The starting design is an antibody Fv modelled against a FlgD Ig-like domain-containing protein from a Candidatus Uhrbacteria bacterium.

Target: MAQLNFFHICGDAFLTEGSRALNVIGIFDQVHAQKFPALIPSFATVAHVTAMEGVHKLKLIIKHEGNSVAEIASEFTGSNHQWISHYAGMSFPVAGEYLFEIRVDDELIGTKRLEIKQV

Starting design: VH: EVQLVESGGGLVQPGGSLRLSCAASGFTFDDYEMHWVRQAPGKGLEWVASIDPEYGSTSYADSVKGRFTISADTSKNTAYLQMNSLRAEDTAVYYCARAGQYVRLPGLGKFSTNLAYWGQGTLVTVSS VL: DIQMTQSPSSLSASVGDRVTITCRASQSIYSFLAWYQQKPGKAPKLLIYSASNLQSGVPSRFSGSRSGTDFTLTISSLQPEDFATYYCQQLYDLPATFGQGTKVEIK

Predicted structure:
Amino acid sequence: MAQLNFFHICGDAFLTEGSRALNVIGIFDQVHAQKFPALIPSFATVAHVTAMEGVHKLKLIIKHEGNSVAEIASEFTGSNHQWISHYAGMSFPVAGEYLFEIRVDDELIGTKRLEIKQV
Amino acid sequence: EVQLVESGGGLVQPGGSLRLSCAASGFTFDDYEMHWVRQAPGKGLEWVASIDPEYGSTSYADSVKGRFTISADTSKNTAYLQMNSLRAEDTAVYYCARAGQYVRLPGLGKFSTNLAYWGQGTLVTVSS
Amino acid sequence: DIQMTQSPSSLSASVGDRVTITCRASQSIYSFLAWYQQKPGKAPKLLIYSASNLQSGVPSRFSGSRSGTDFTLTISSLQPEDFATYYCQQLYDLPATFGQGTKVEIK
């Protein structure tokens, strides 16, 4: 019974020292690239997940036309989790729509689209 | 419950060999890289080797390359570290560890981004 | 290989003090850095991953931050159970190198 409160693709994300306040910098949903594969040197994803108390598996799966191009797997214990992931030098092979799927305990709880346009 | 239990440590003479085992339970074994990290008495942590059981990829620290071999037996949920040509400087507590988070790139590999689970360690002493 | 320069090598502090430990990477590792706590005779315990994410079950007085290739672990109000040795580790590239450690002792 997990729920996705928010999910963003962004340039960076981090927690403020001490307070743990979430910072999300440079939210985007499009990338323009001249050449393919398109290389994004650095970006992040942030997701706020609530669930029943317990140990939970997290996955983010990036898909294009139904095929996985990357999978990030993590875990959390508790009922509340802010998941920040950073990515370096990720390649996107073709222009088009990519779907970022968040799954908790193998159940899809939300998605975010990223469009990569050839210019 | 994730558990990692090392065994196979002991006293060995220089030039000798030992095989360490890391018995794993509480997770799907070939979903995760397994790492060996060692700590010499009174010293810091040193990463030694890793294996991705799914893709068969292995990596080694320069200090052990050519002498140590990491392997995995998925049917036994166990990773191994075969240590040959042991030297006094290999004396350490050897830990196995598993990621709590990784990135998987289909066809390319699996990359741990932290080491969240650790065994209790097994002591290897290389001494005459 | 990526070198992790950790400082200080040791420090003395009192309960209630704010403690800061730093690591500098010899090249960009983005945010692929973890912090561990280790007590004598015990395995390391993960505190912080991805530079600033608090591991489940770790007290909120621990926090991590990044500025370029400089990384900081902060304990906002030191507790008796926090006297230990702390290590950073980069997991951007193999070998996944550790800093040399910082021993935090009671004053």

Numbering is sequential along each chain. Heavy-chain CDR-H3 runs beside the target strand spanning Val69 to Glu75, pairing with its backbone at Glu71 and Ala73. The light-chain loops cover target Ile84, His86 and Ala88, and the light-chain framework reaches target Glu17. All structures and effects described here come from computation, and none has been confirmed by experiment. Each variant is compared with the template, the best design up to that point.

Light-chain Ser31Lys with Asn53Asp is predicted to weaken binding. In the template, Ser31 lies against target His86, and Asn53 hydrogen-bonds to the backbone of target Ile84. Lysine adds length and charge, while aspartate lacks the amide's hydrogen-bond donor. Either could disturb this patch, but the variant cannot be placed reliably.

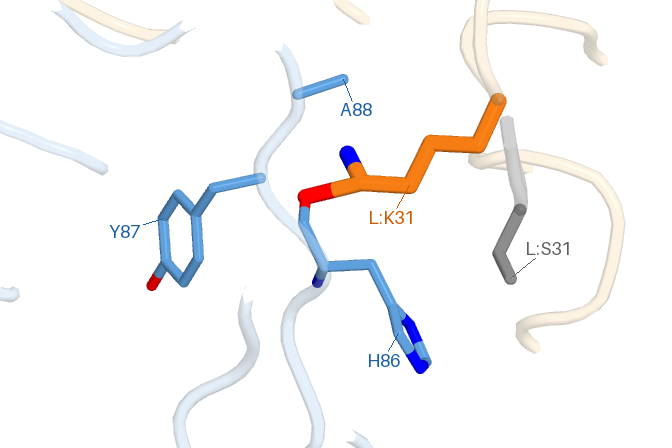
Light-chain Ser31Lys near target His86, Tyr87 and Ala88, with the old side chain gray, the new one orange and target residues blue. Here and below, any dashes link polar atoms that lie close in one sampled model; some don't hold up in repeat predictions, and the text doesn't count them.

Heavy-chain Val103Glu with light-chain Tyr30Gln gives a much poorer predicted binder. Val103 rests on target Ile72, and Tyr30 covers target Ser42 and Ala88. No dependable binding mode emerges, plausibly because a charge now faces a hydrophobic side chain and a flexible amide replaces a broad ring.

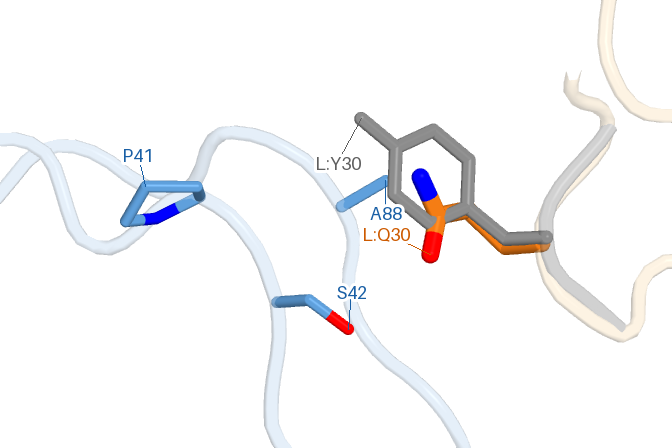
Light-chain Tyr30Gln overlaid on the template's pose, with target Pro41, Ser42 and Ala88.

Light-chain Ser52Thr with Asn53Ser is predicted to stabilize the complex. Ser52 grazes target Phe14 and Leu15, and Thr52 grazes only Phe14. Ser53 gives up the hydrogen bond to target Ile84, which is evidently dispensable, while heavy-chain Pro106 gains contact with target Ser68. These contacts do not readily explain the gain. Both substitutions enter the template.

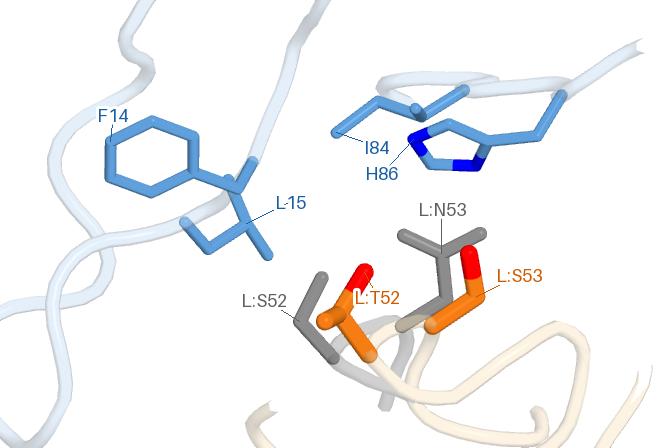
Light-chain Ser52Thr and Asn53Ser, with target Phe14, Leu15, Ile84 and His86.

Heavy-chain Arg104Pro with light-chain Ser56Asn is predicted to weaken binding severely. Arg104 pairs backbone to backbone with target Glu71, and Ser56 hydrogen-bonds to the backbone of target Thr77. The variant's placement is uncertain. Proline has no amide hydrogen and fits poorly into paired strands, making it a likely cause, although Asn56 may contribute.

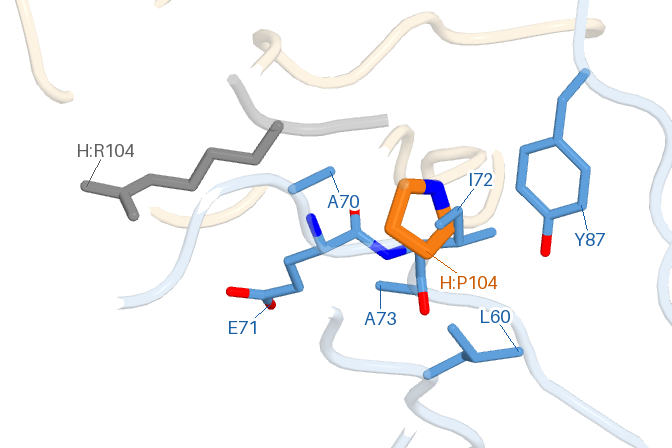
Heavy-chain Arg104Pro overlaid on the template's pose, with target residues including Ala70, Glu71 and Ile72.

Heavy-chain Tyr32Asn with light-chain Ser31Thr is predicted to destabilize the complex. The shorter Asn32 loses tyrosine's hydrogen bond to target Glu75, and Thr31 fails to keep serine's contact with target His86. The pose shifts, breaking the bond from heavy-chain Gln101 to target Trp83 and the salt bridge from light-chain Arg18 to target Glu17. New contacts with target Ala73 and Glu17 apparently do not compensate.

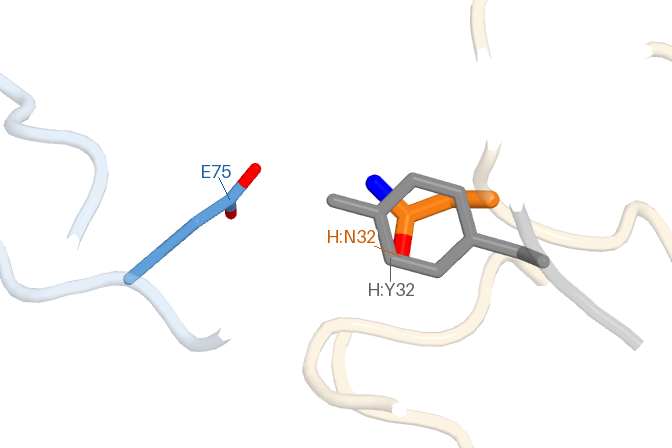
Heavy-chain Tyr32Asn beside target Glu75.

Heavy-chain Gln101Glu with Thr113Ile is predicted to strengthen binding greatly. Like glutamine, Glu101 lies against target Ile72 and Ser74 and hydrogen-bonds to Ser74 and Trp83. A carboxylate may accept these bonds more strongly than an amide. Position 113 has no persistent target contact in either form, though isoleucine might support the loop's shape. The two effects cannot be separated, and both substitutions are carried forward.

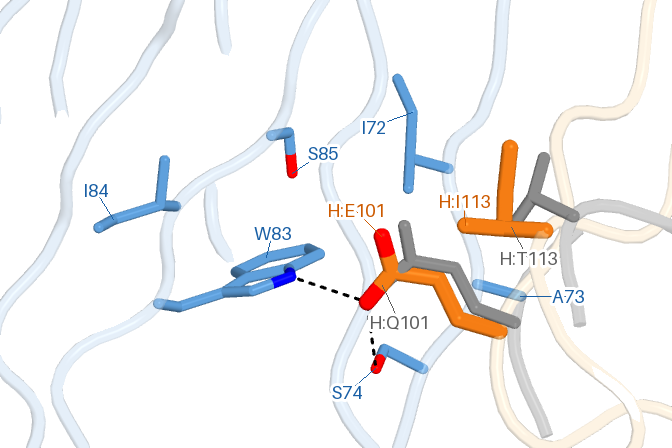
Heavy-chain Gln101Glu and Thr113Ile, with target residues including Ile72, Ser74 and Trp83.

Light-chain Ser31Glu with Phe32Gly yields a far poorer predicted binder. Position 31 trades its contact with target His86 for a hydrogen bond to target Ser91, and glycine removes the ring that covered target Ala88. As the pose shifts, heavy-chain Glu101 loses its bonds to target Ser74 and Trp83, and heavy-chain Arg104 loses its salt bridge to target Glu71. CDR-L1 thus appears to help position CDR-H3.

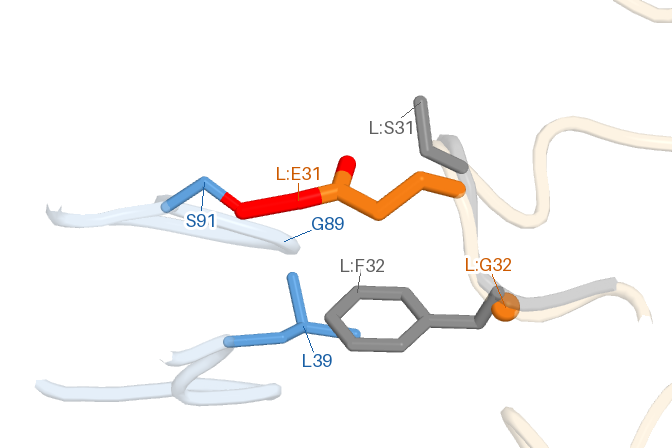
Light-chain Ser31Glu and Phe32Gly, with the template overlaid on the variant's pose near target Leu39, Gly89 and Ser91.

Heavy-chain Tyr102Gln with light-chain Ser56Gly is predicted to destabilize the complex markedly. Gln102 keeps the backbone bond to target Ala73 but loses tyrosine's packing against it, and Gly56 no longer engages target Thr77. Heavy-chain Glu101 gains a bond to target Ser85, and light-chain Phe32 reaches target Tyr87. Even so, the result suggests that strand pairing needs support from side chains.

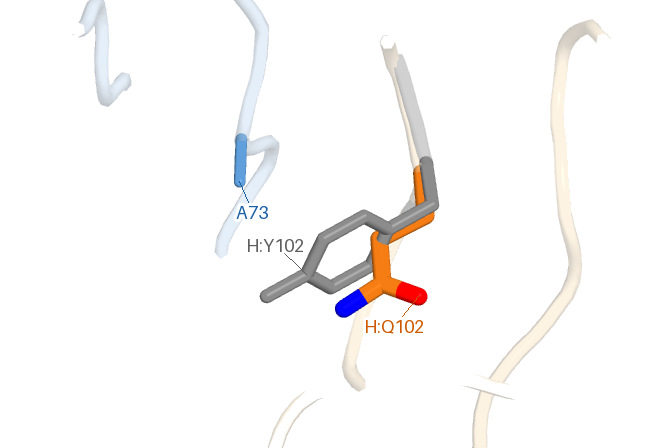
Heavy-chain Tyr102Gln beside target Ala73.

Heavy-chain Ala99Tyr with Arg104Val is predicted to weaken binding sharply. Ala99 only brushes target Glu75, and a tyrosine may not fit there. Valine could in principle keep the backbone bond to target Glu71, but cannot form arginine's salt bridge. With no reliable pose, both explanations remain tentative.

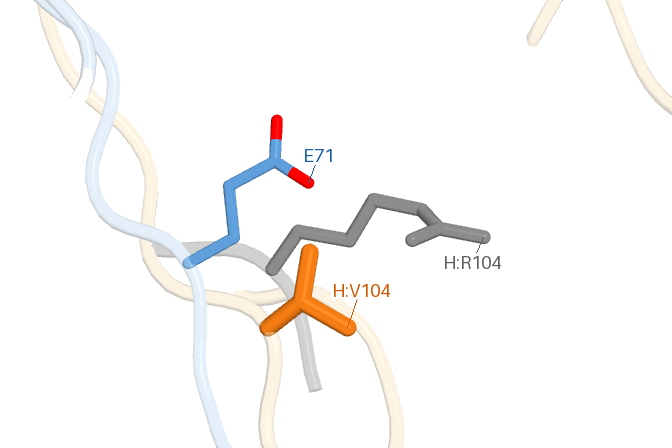
Heavy-chain Arg104Val beside target Glu71.

Heavy-chain Gly100Pro with light-chain Ser31Trp makes a much poorer predicted binder. Gly100 skims target Ala73, Ser74 and Glu75, and Ser31 meets target His86. Proline restricts the backbone just ahead of the paired segment, and tryptophan is far bulkier than serine. Either may account for the lack of a well-defined complex.

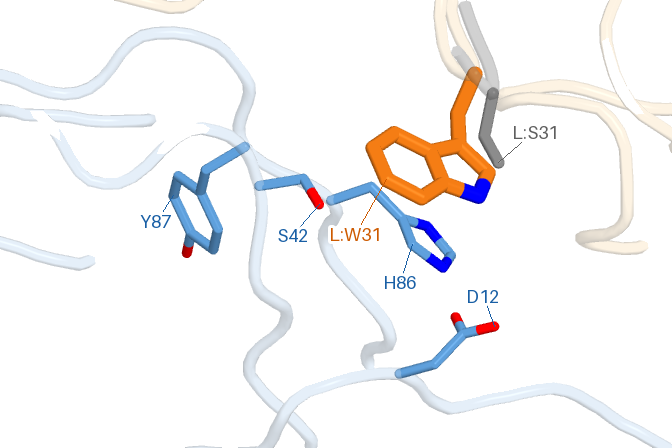
Light-chain Ser31Trp, with target Asp12, Ser42, His86 and Tyr87.

Heavy-chain Gly100Tyr with Tyr102Ile is predicted to destabilize the complex severely. The variant adds a ring where glycine passes close to the target strand and removes the ring lying on target Ala73. Its binding mode is unresolved. Together with the proline variant, this suggests that position 100 needs glycine's small size or flexibility, though neither variant isolates it.

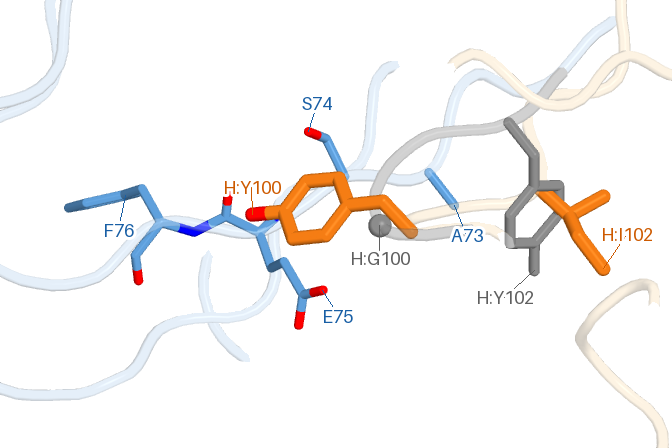
Heavy-chain Gly100Tyr and Tyr102Ile overlaid on the template's pose, with target Ala73, Ser74, Glu75 and Phe76.

Heavy-chain Tyr102Phe with Leu105Val is predicted to weaken binding greatly. The Fv adopts a different pose, in which position 102 leaves target Ala73 to hydrogen-bond with target Gln34, and position 105 moves from target Ala70 to Phe28. Both substitutions are conservative, so the original fit may depend on details such as tyrosine's hydroxyl or leucine's reach.

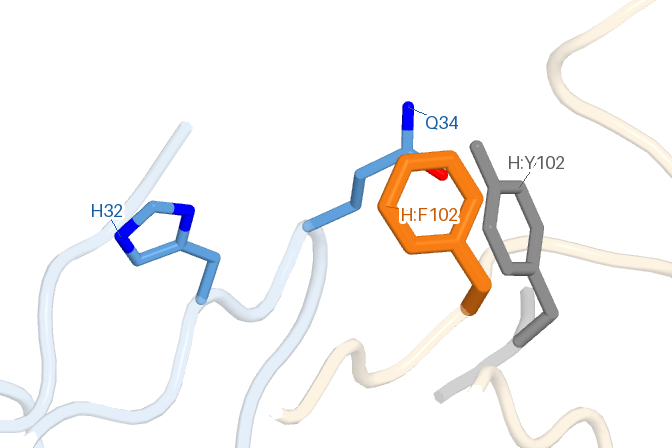
Heavy-chain Tyr102Phe, with the template overlaid on the variant's pose near target His32 and Gln34.

Heavy-chain Glu33Ala with Tyr55Asp produces a better predicted binder. Neither position has a lasting target contact before or after, so the effect is presumably indirect. Light-chain Thr52 now rests against target Leu15 and hydrogen-bonds to its backbone, and light-chain Ser63 bonds to the backbone of target Gly18. Heavy-chain Pro106 loses its contact with target Ser68. Both substitutions join the template.

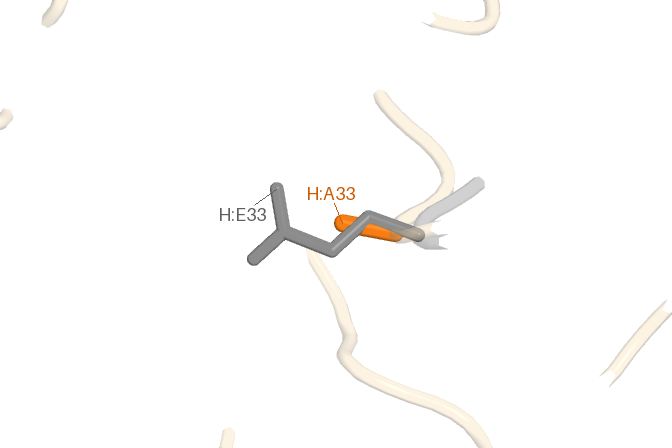
Heavy-chain Glu33Ala, with no target residue close enough to be drawn.

Heavy-chain Ala33Glu with light-chain Asp93Gly is predicted to destabilize the complex substantially. Neither site engages the target in either form, yet light-chain Thr52 loses its hold on target Phe14 and Leu15. Restoring Glu33 thus coincides with losing the Leu15 contacts gained on its removal. This hints that alanine is preferable, but Gly93 may also loosen CDR-L3.

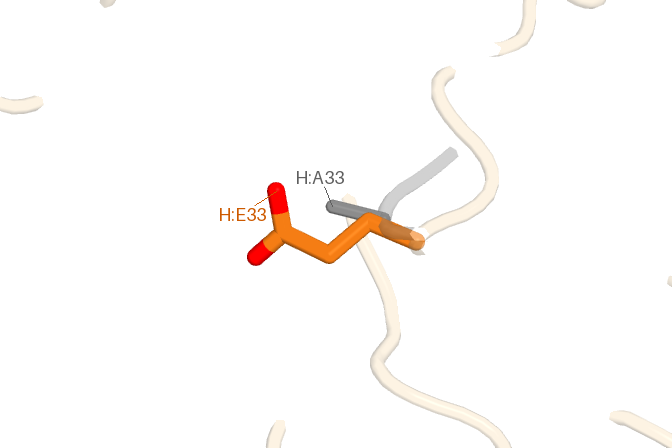
Heavy-chain Ala33Glu, with no target residue within drawing range.

Light-chain Ser31Lys with Tyr49Lys is a far poorer predicted binder. Lys31 makes only marginal contact with target His86, and Lys49 loses tyrosine's faint contact with target Ser74 and His81. Heavy-chain Glu101 parts from target Ile72 and Trp83, and light-chain Arg18 loses its salt bridge to target Glu17. The added positive charges may unsettle this arrangement, outweighing new heavy-chain contacts with target Glu71 and Ser68.

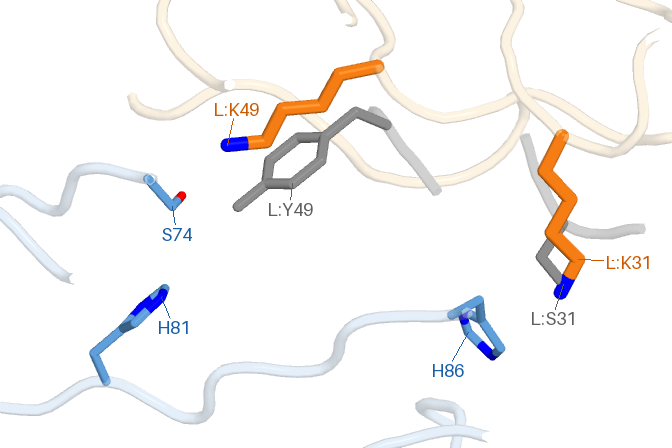
Light-chain Ser31Lys and Tyr49Lys, with target Ser74, His81 and His86.

The best design overall carries heavy-chain Glu33Ala, Tyr55Asp, Gln101Glu and Thr113Ile, together with light-chain Ser52Thr and Asn53Ser. It is a much better predicted binder than the starting design, and its interface is modelled with confidence.

Final design: VH: EVQLVESGGGLVQPGGSLRLSCAASGFTFDDYAMHWVRQAPGKGLEWVASIDPEDGSTSYADSVKGRFTISADTSKNTAYLQMNSLRAEDTAVYYCARAGEYVRLPGLGKFSINLAYWGQGTLVTVSS VL: DIQMTQSPSSLSASVGDRVTITCRASQSIYSFLAWYQQKPGKAPKLLIYSATSLQSGVPSRFSGSRSGTDFTLTISSLQPEDFATYYCQQLYDLPATFGQGTKVEIK

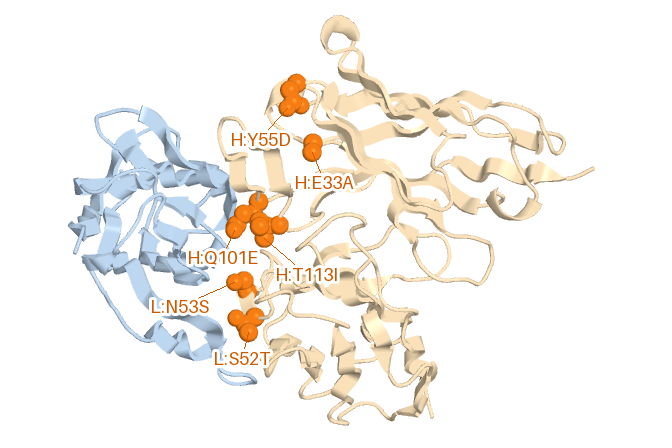
The final complex, with the target pale blue, the binder pale orange and side chains that differ from the start as orange spheres.

The predictions favor a binder that pairs with the target's exposed strand and supports that pairing with well-fitted side chains. In the heavy chain, this means tyrosine at 102 against target Ala73, arginine at 104 beside target Glu71, and hydrophobic Val103, Leu105 and Pro106 over target Ile72, Ala70 and Val69. Position 101 suits a hydrogen-bond acceptor for target Ser74 and Trp83, with glutamate in the best design. Heavy-chain Arg98 and Tyr117 hold target Glu75.

In the light chain, the predictions favor aromatic rings at 30 and 32 over target Ala88, with a small serine at 31 against target His86. Hydroxyl-bearing Thr52, Ser56 and Ser63 bond to the target backbone at Leu15, Thr77 and Gly18, while light-chain Arg18 and Thr74 secure target Glu17.

Changes to avoid are proline at heavy-chain 100 or 104, bulk at heavy-chain 99 or 100, charge at heavy-chain 103, replacement of heavy-chain Tyr102, loss of the CDR-L1 rings and anything larger than serine at light-chain 31. Because every variant combines two substitutions, these preferences remain inferences, firmest where several variants agree.